# Fitting a nanobody to a peptidase's loop, strand and helix

A tryptophan sits in a surface loop of a peptidase from Actinomycetes, offering a binder its broad aromatic ring. The same site takes in a beta strand and part of a helix bearing both charges.

The target peptidase: MRARRRAARGPLALPGPLSPASVPAHRTPREEFDHLVAGVLAPLEKHFDAEPDEVEVVVEDVPLLPADWTDEVPLSNLSRRGDVALVVLYRRPLTDRCTSRVELEDRVWDVVLHRLAEVWQVSPDDLDPR

The starting nanobody: QVQLVETGGGLVQPGGSLRLSCTASGFTSNNALDNWVRQAPGKGLEWLSGIKVDDGKIYYADSVKGRFTISRDNAKNTLYLQMNSLQPDDTAVYFCARWDFLTDWFIDIYWGQGTQVTVSS

All structures here are computed, and each effect on binding reflects a prediction model's assessment of the interface rather than a measurement. Residues are numbered sequentially along each chain, without an antibody numbering scheme.

At the start, the binder's CDR3 loop runs along the target strand around Ser76 and Leu78 and reaches the helix at Arg115. All three CDRs touch the target's tryptophan, Trp69. Each candidate mutates the incumbent, the best binder so far, and is compared with it.

## CDR3 along the strand and helix

Trp105Phe leaves predicted binding about the same. Either ring at this CDR3 position rests against target Leu75, and the backbone hydrogen bond to that residue survives. Phenylalanine also touches target Arg97 without evident benefit, so tryptophan stays.

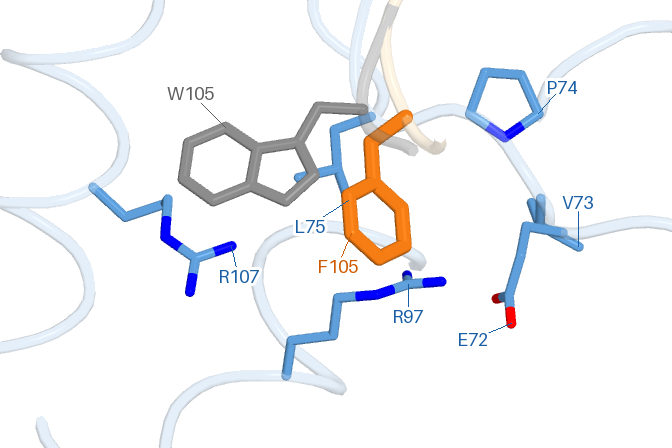
Trp105Phe near target Leu75 and Arg97, with the old side chain gray, the new one orange and target residues blue. Throughout, dashed lines are the polar contacts of just the one model drawn; the text counts only contacts that most of the models share.

Tyr59Glu + Phe106Trp is predicted to destabilize the complex. In the incumbent, CDR2's Tyr59 covers target Pro66, Asp68 and Trp69, while CDR3's Phe106 nestles among target Ser76, Val111, His114 and Arg115. The candidate cannot be placed reliably. Glutamate may repel Asp68, or tryptophan may crowd the helix, but their effects cannot be separated.

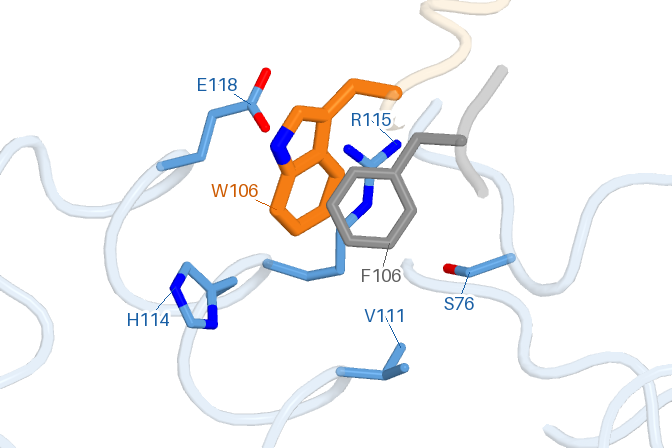
Phe106Trp laid onto the earlier design's pose, near target Val111, His114 and Arg115.

Asp108Ile + Ile109His gives a predicted loss. The binder's Asp108 forms a salt bridge with target Arg115, and its Ile109 lies against target Asn77 and Ser79 while pairing backbones with Leu78. Isoleucine cannot supply that salt bridge, a plausible cost, though the new arrangement is too uncertain to interpret.

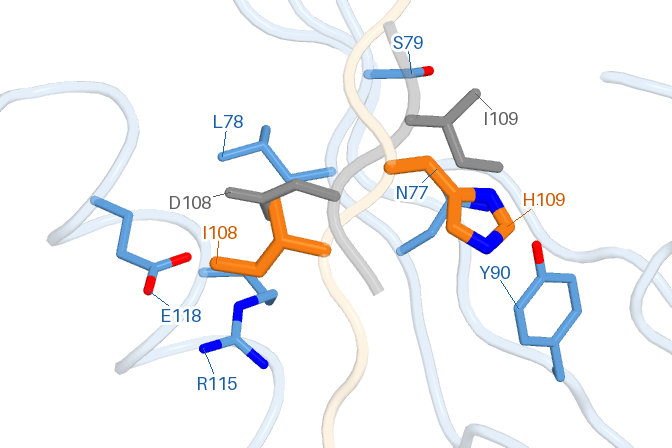
Asp108Ile + Ile109His beside target Asn77, Ser79 and Arg115.

Asp108Glu + Ile109Leu also comes out as a predicted loss, again without a dependable binding geometry. Position 108 keeps its charge and 109 stays hydrophobic, which suggests that length or branching matters at one or both. The starting design remains the incumbent.

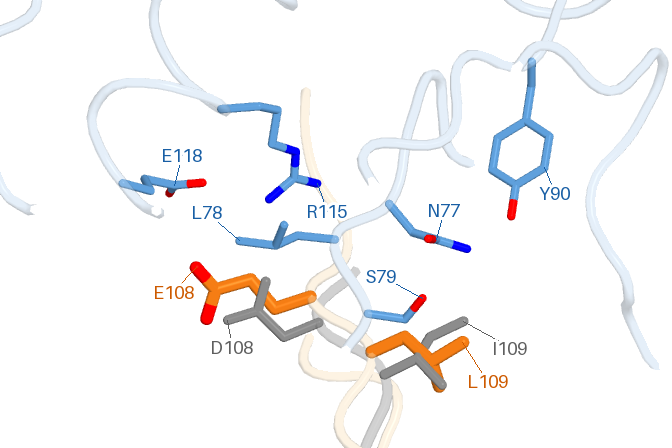
Asp108Glu + Ile109Leu with target Asn77, Leu78 and Arg115.

## Around the tryptophan loop

Phe101Leu makes no clear difference to predicted binding and is not kept. CDR3's Phe101 leans on target Trp69, whereas leucine only grazes target Asp71. This particular ring contact appears dispensable.

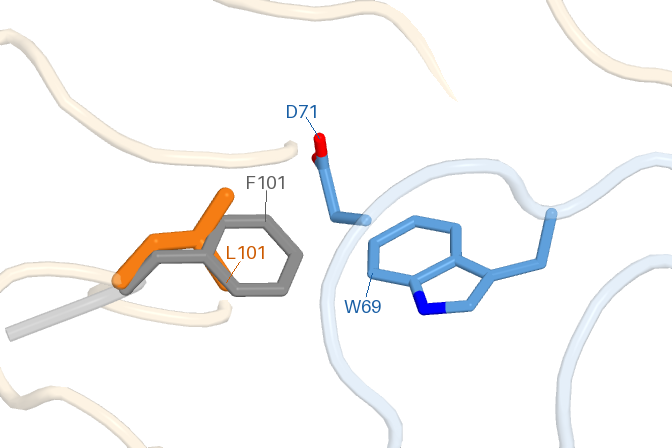
Phe101Leu near target Trp69 and Asp71.

Leu33Ile, in CDR1, is predicted to be neutral. Both isomers put a hydrocarbon surface against target Trp69, which seems indifferent to where the side chain branches. Leucine stays.

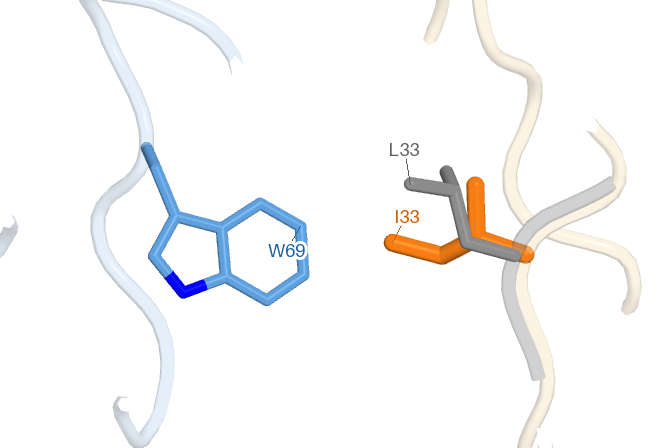
Leu33Ile beside target Trp69, with the old binder laid onto the new pose.

## Side chains on the paired strand

Trp99Ile + Ile107Thr brings a predicted gain. In CDR3, Trp99 lies across target Leu64, Leu65 and Pro66, while the smaller isoleucine merely brushes the two leucines. Thr107 preserves its predecessor's contact with target Pro74 and its backbone hydrogen bonds to Ser76, Leu78 and Arg115, and its hydroxyl adds a bond to the Ser76 backbone.

Elsewhere, binder Lys52 meets target Trp69, binder Phe101 meets target Pro74, and binder Asp104 forms a salt bridge with target Arg97, although binder Trp105 loses its backbone bond to Leu75. The added hydroxyl is a plausible contributor, but neither mutation can take the credit alone. Both are carried forward.

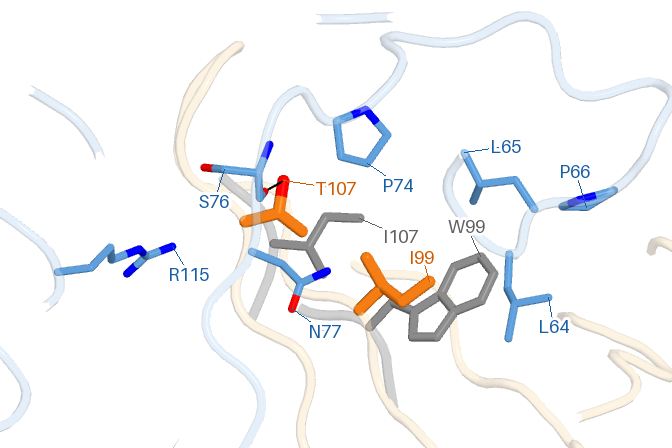
Trp99Ile + Ile107Thr with target Leu64, Leu65, Pro74 and Ser76.

Asp108Glu, now on its own, is predicted to destabilize the complex. Aspartate pairs with target Arg115 despite the nearby negative charge of target Glu118. Glutamate, one carbon longer, gives up that bridge and lies against target Leu78. The binder also loses its links from Phe101 to Pro74, Asp104 to Arg97 and Trp105 to Ser76. The charge apparently helps only when held at a suitable distance, and aspartate stays.

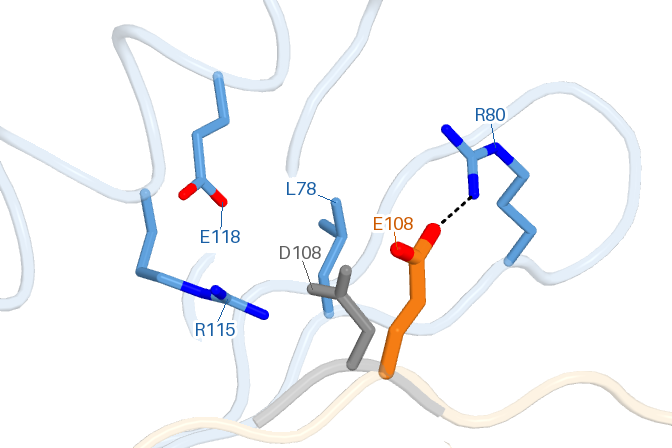
Asp108Glu among target Leu78, Arg115 and Glu118.

Ile109Thr yields a predicted gain and joins the incumbent. Isoleucine sets hydrocarbon against two polar target residues, Asn77 and Ser79. Threonine, similarly branched but smaller, hydrogen bonds to Asn77 and retains the backbone pairing with Leu78, so it probably matches this polar surface better.

Along the strand, binder Trp105 now pairs backbones with target Leu75 and Ser76, replacing its earlier bond to Ser76, and binder Phe106 settles against Ser76. The contacts from Phe101 to target Pro74 and Asp104 to target Arg97 disappear, so neither seems essential.

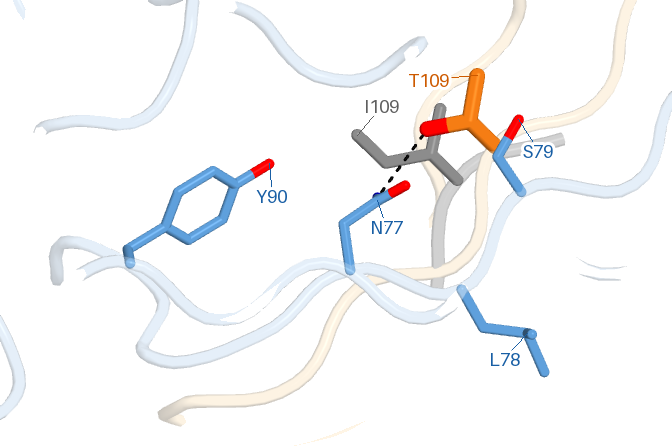
Ile109Thr beside target Asn77, Leu78 and Ser79.

With Thr107Ala, predicted binding holds roughly steady. Alanine lacks the hydroxyl that bonds to target Ser76 and Asn77, and a few contacts elsewhere lapse. It still touches target Pro74 and keeps the backbone bonds to Ser76, Leu78 and Arg115. The main chain seems to do most of the work here, which weakens the case for the hydroxyl. Threonine is retained.

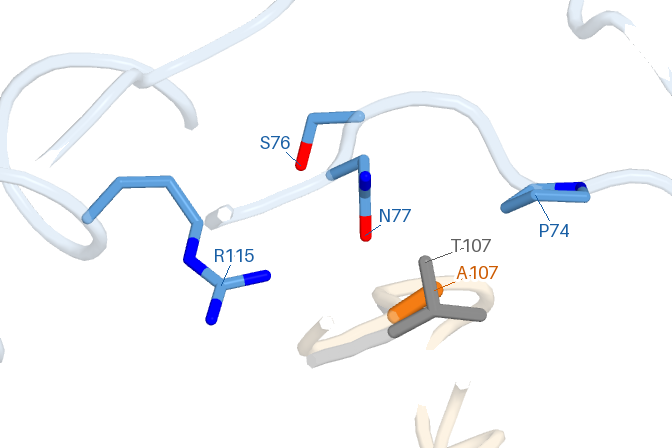
Thr107Ala with target Pro74, Ser76 and Asn77.

Phe101Met + Asp108Ser produces a predicted loss. Methionine finds no lasting partner in place of target Trp69, and serine reduces the salt bridge with target Arg115 to a hydrogen bond. The binder shifts, its Trp47 leaving target Leu64 and its Phe106 leaving target Ser76 and His114. Since position 101 tolerates leucine, the missing charge is the likelier cause, though this pair does not isolate it.

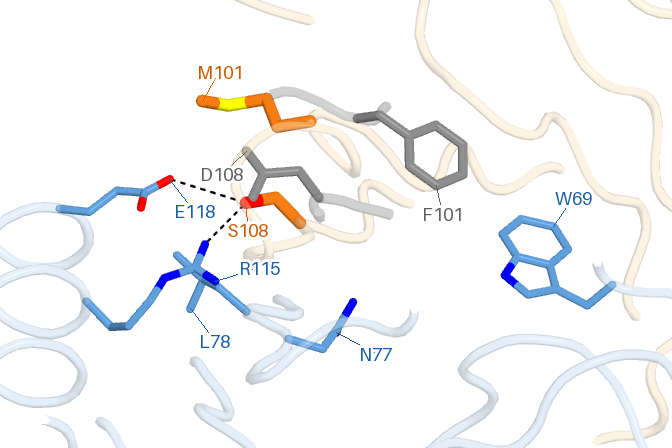
Phe101Met + Asp108Ser with target Trp69, Arg115 and Glu118.

Thr109Tyr is predicted to destabilize the complex severely. Tyrosine still touches target Asn77, but the hydrogen bond to it and the backbone pairing with Leu78 are gone. The binder's framework Trp111 loses hold of target Ser79 and Arg81, and its Phe106 parts from Ser76. The large ring probably props the two strands apart.

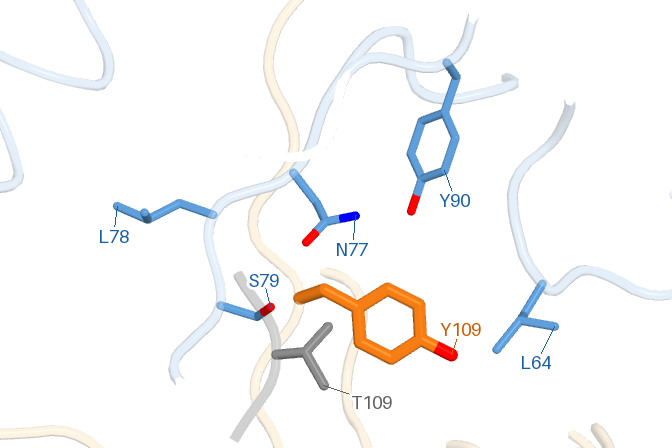
Thr109Tyr near target Asn77, Leu78 and Ser79.

Thr107Lys causes another large predicted loss. Threonine fits closely among target Pro74, Ser76, Asn77 and Arg115, whereas the lysine candidate has no trustworthy placement. A long, positive side chain may be hard to accommodate so near Arg115, at a position that accepts uncharged isoleucine, threonine and alanine. The incumbent keeps both threonines.

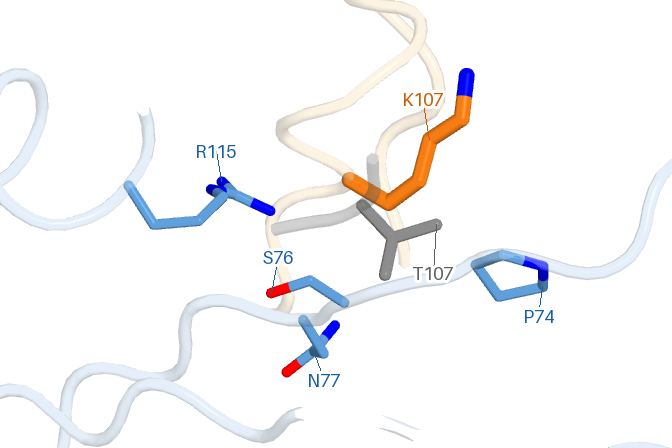
Thr107Lys laid onto the earlier design's pose, near target Pro74, Ser76 and Arg115.

## The loop face and its neighbors

Tyr59Val registers a predicted loss. The binder's tyrosine spans target Pro66, Asp68 and Trp69, but valine reaches only Pro66. Binder Trp47 also loses Pro66, and the salt bridge from binder Lys52 to target Asp71 breaks. The broad ring seems both to cover the loop and to hold it within reach of neighboring side chains.

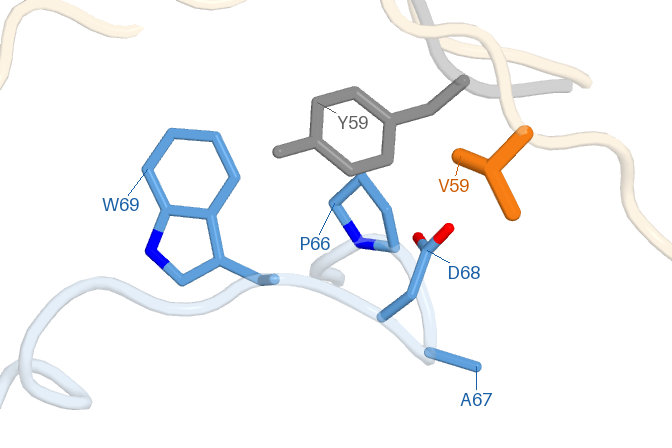
Tyr59Val facing target Pro66, Asp68 and Trp69.

Phe101Ile + Thr107Ser is a predicted tie, so the incumbent stands. Isoleucine drops the contact with target Trp69. Serine keeps the contact with target Pro74, the strand pairing and a hydrogen bond to Asn77, though its side chain does not bond to Ser76. This fits a tolerant position 101 and a position 107 suited to small, uncharged residues.

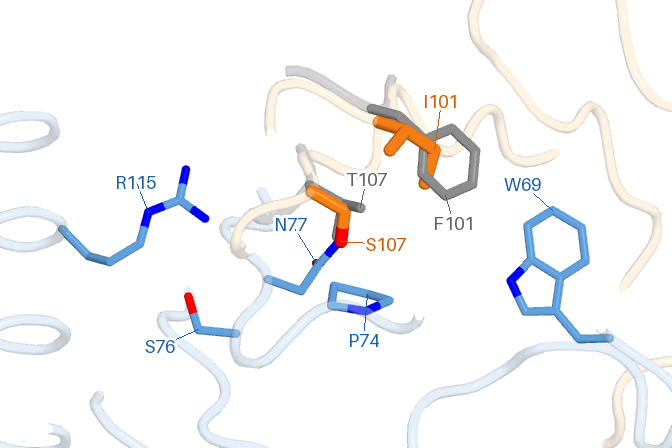
Phe101Ile + Thr107Ser with target Trp69, Pro74 and Asn77.

Leu33Phe + Tyr59Val is predicted to destabilize the complex and is set aside. Phenylalanine fails to maintain leucine's contact with target Trp69, and valine again reaches only Pro66. Tyr59Val already gives a predicted loss alone, so the share due to Leu33Phe is unclear.

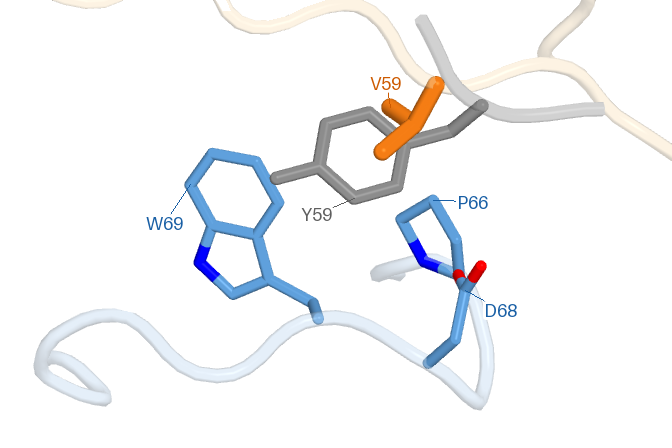
Tyr59Val in the paired candidate, with target Pro66, Asp68 and Trp69.

## The base of CDR3

Tyr110Asn is predicted to stabilize the complex and is carried forward. Neither residue touches the target consistently, and binder Trp105 even loses its backbone bond to target Ser76. The contacts do not explain this result.

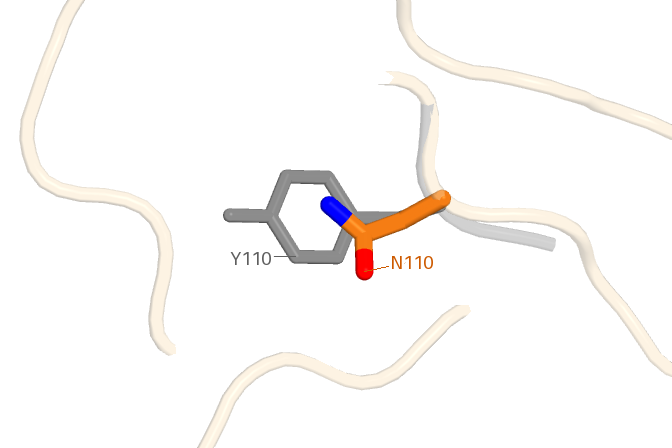
Tyr110Asn, with no target residue close enough to be drawn.

## The whole interface

The best design overall carries Trp99Ile + Ile107Thr + Ile109Thr + Tyr110Asn. It shows a large predicted gain over the start, and its interface is modelled with confidence.

Its sequence: QVQLVETGGGLVQPGGSLRLSCTASGFTSNNALDNWVRQAPGKGLEWLSGIKVDDGKIYYADSVKGRFTISRDNAKNTLYLQMNSLQPDDTAVYFCARIDFLTDWFTDTNWGQGTQVTVSS

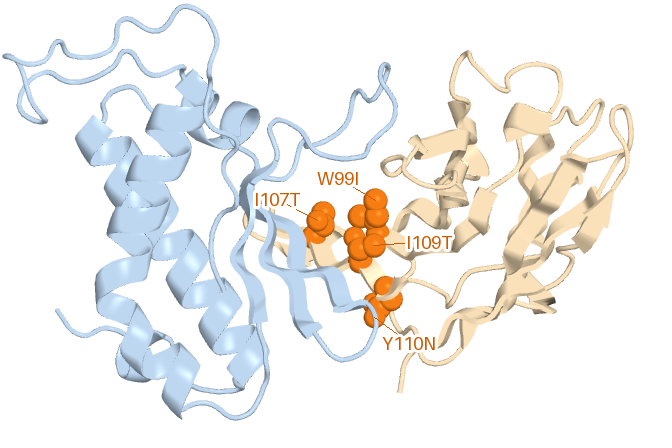
The final complex, with the target pale blue, the binder pale orange and side chains that differ from the start as orange spheres.

The predictions favor a CDR3 that pairs its backbone with the target from Leu75 to Arg80, through binder positions 105, 107 and 109. Position 107 suits a small, uncharged residue such as threonine, serine or alanine. At 109, threonine does best among those tried, offering a compact hydrogen bond partner to target Asn77. Lysine at 107 and tyrosine at 109 are the clearest choices to avoid.

At the helix, the favored design keeps Asp108 opposite target Arg115, where even glutamate falls short. It also keeps Phe106 against target Val111 and His114, although that position is never varied alone.

On the tryptophan loop, the predictions favor the broad ring of binder Tyr59 over a short valine, alongside Trp47 and the salt bridge from Lys52 to target Asp71. There is more freedom at binder positions 33, 101 and 105, where similar hydrophobic side chains leave predicted binding about the same.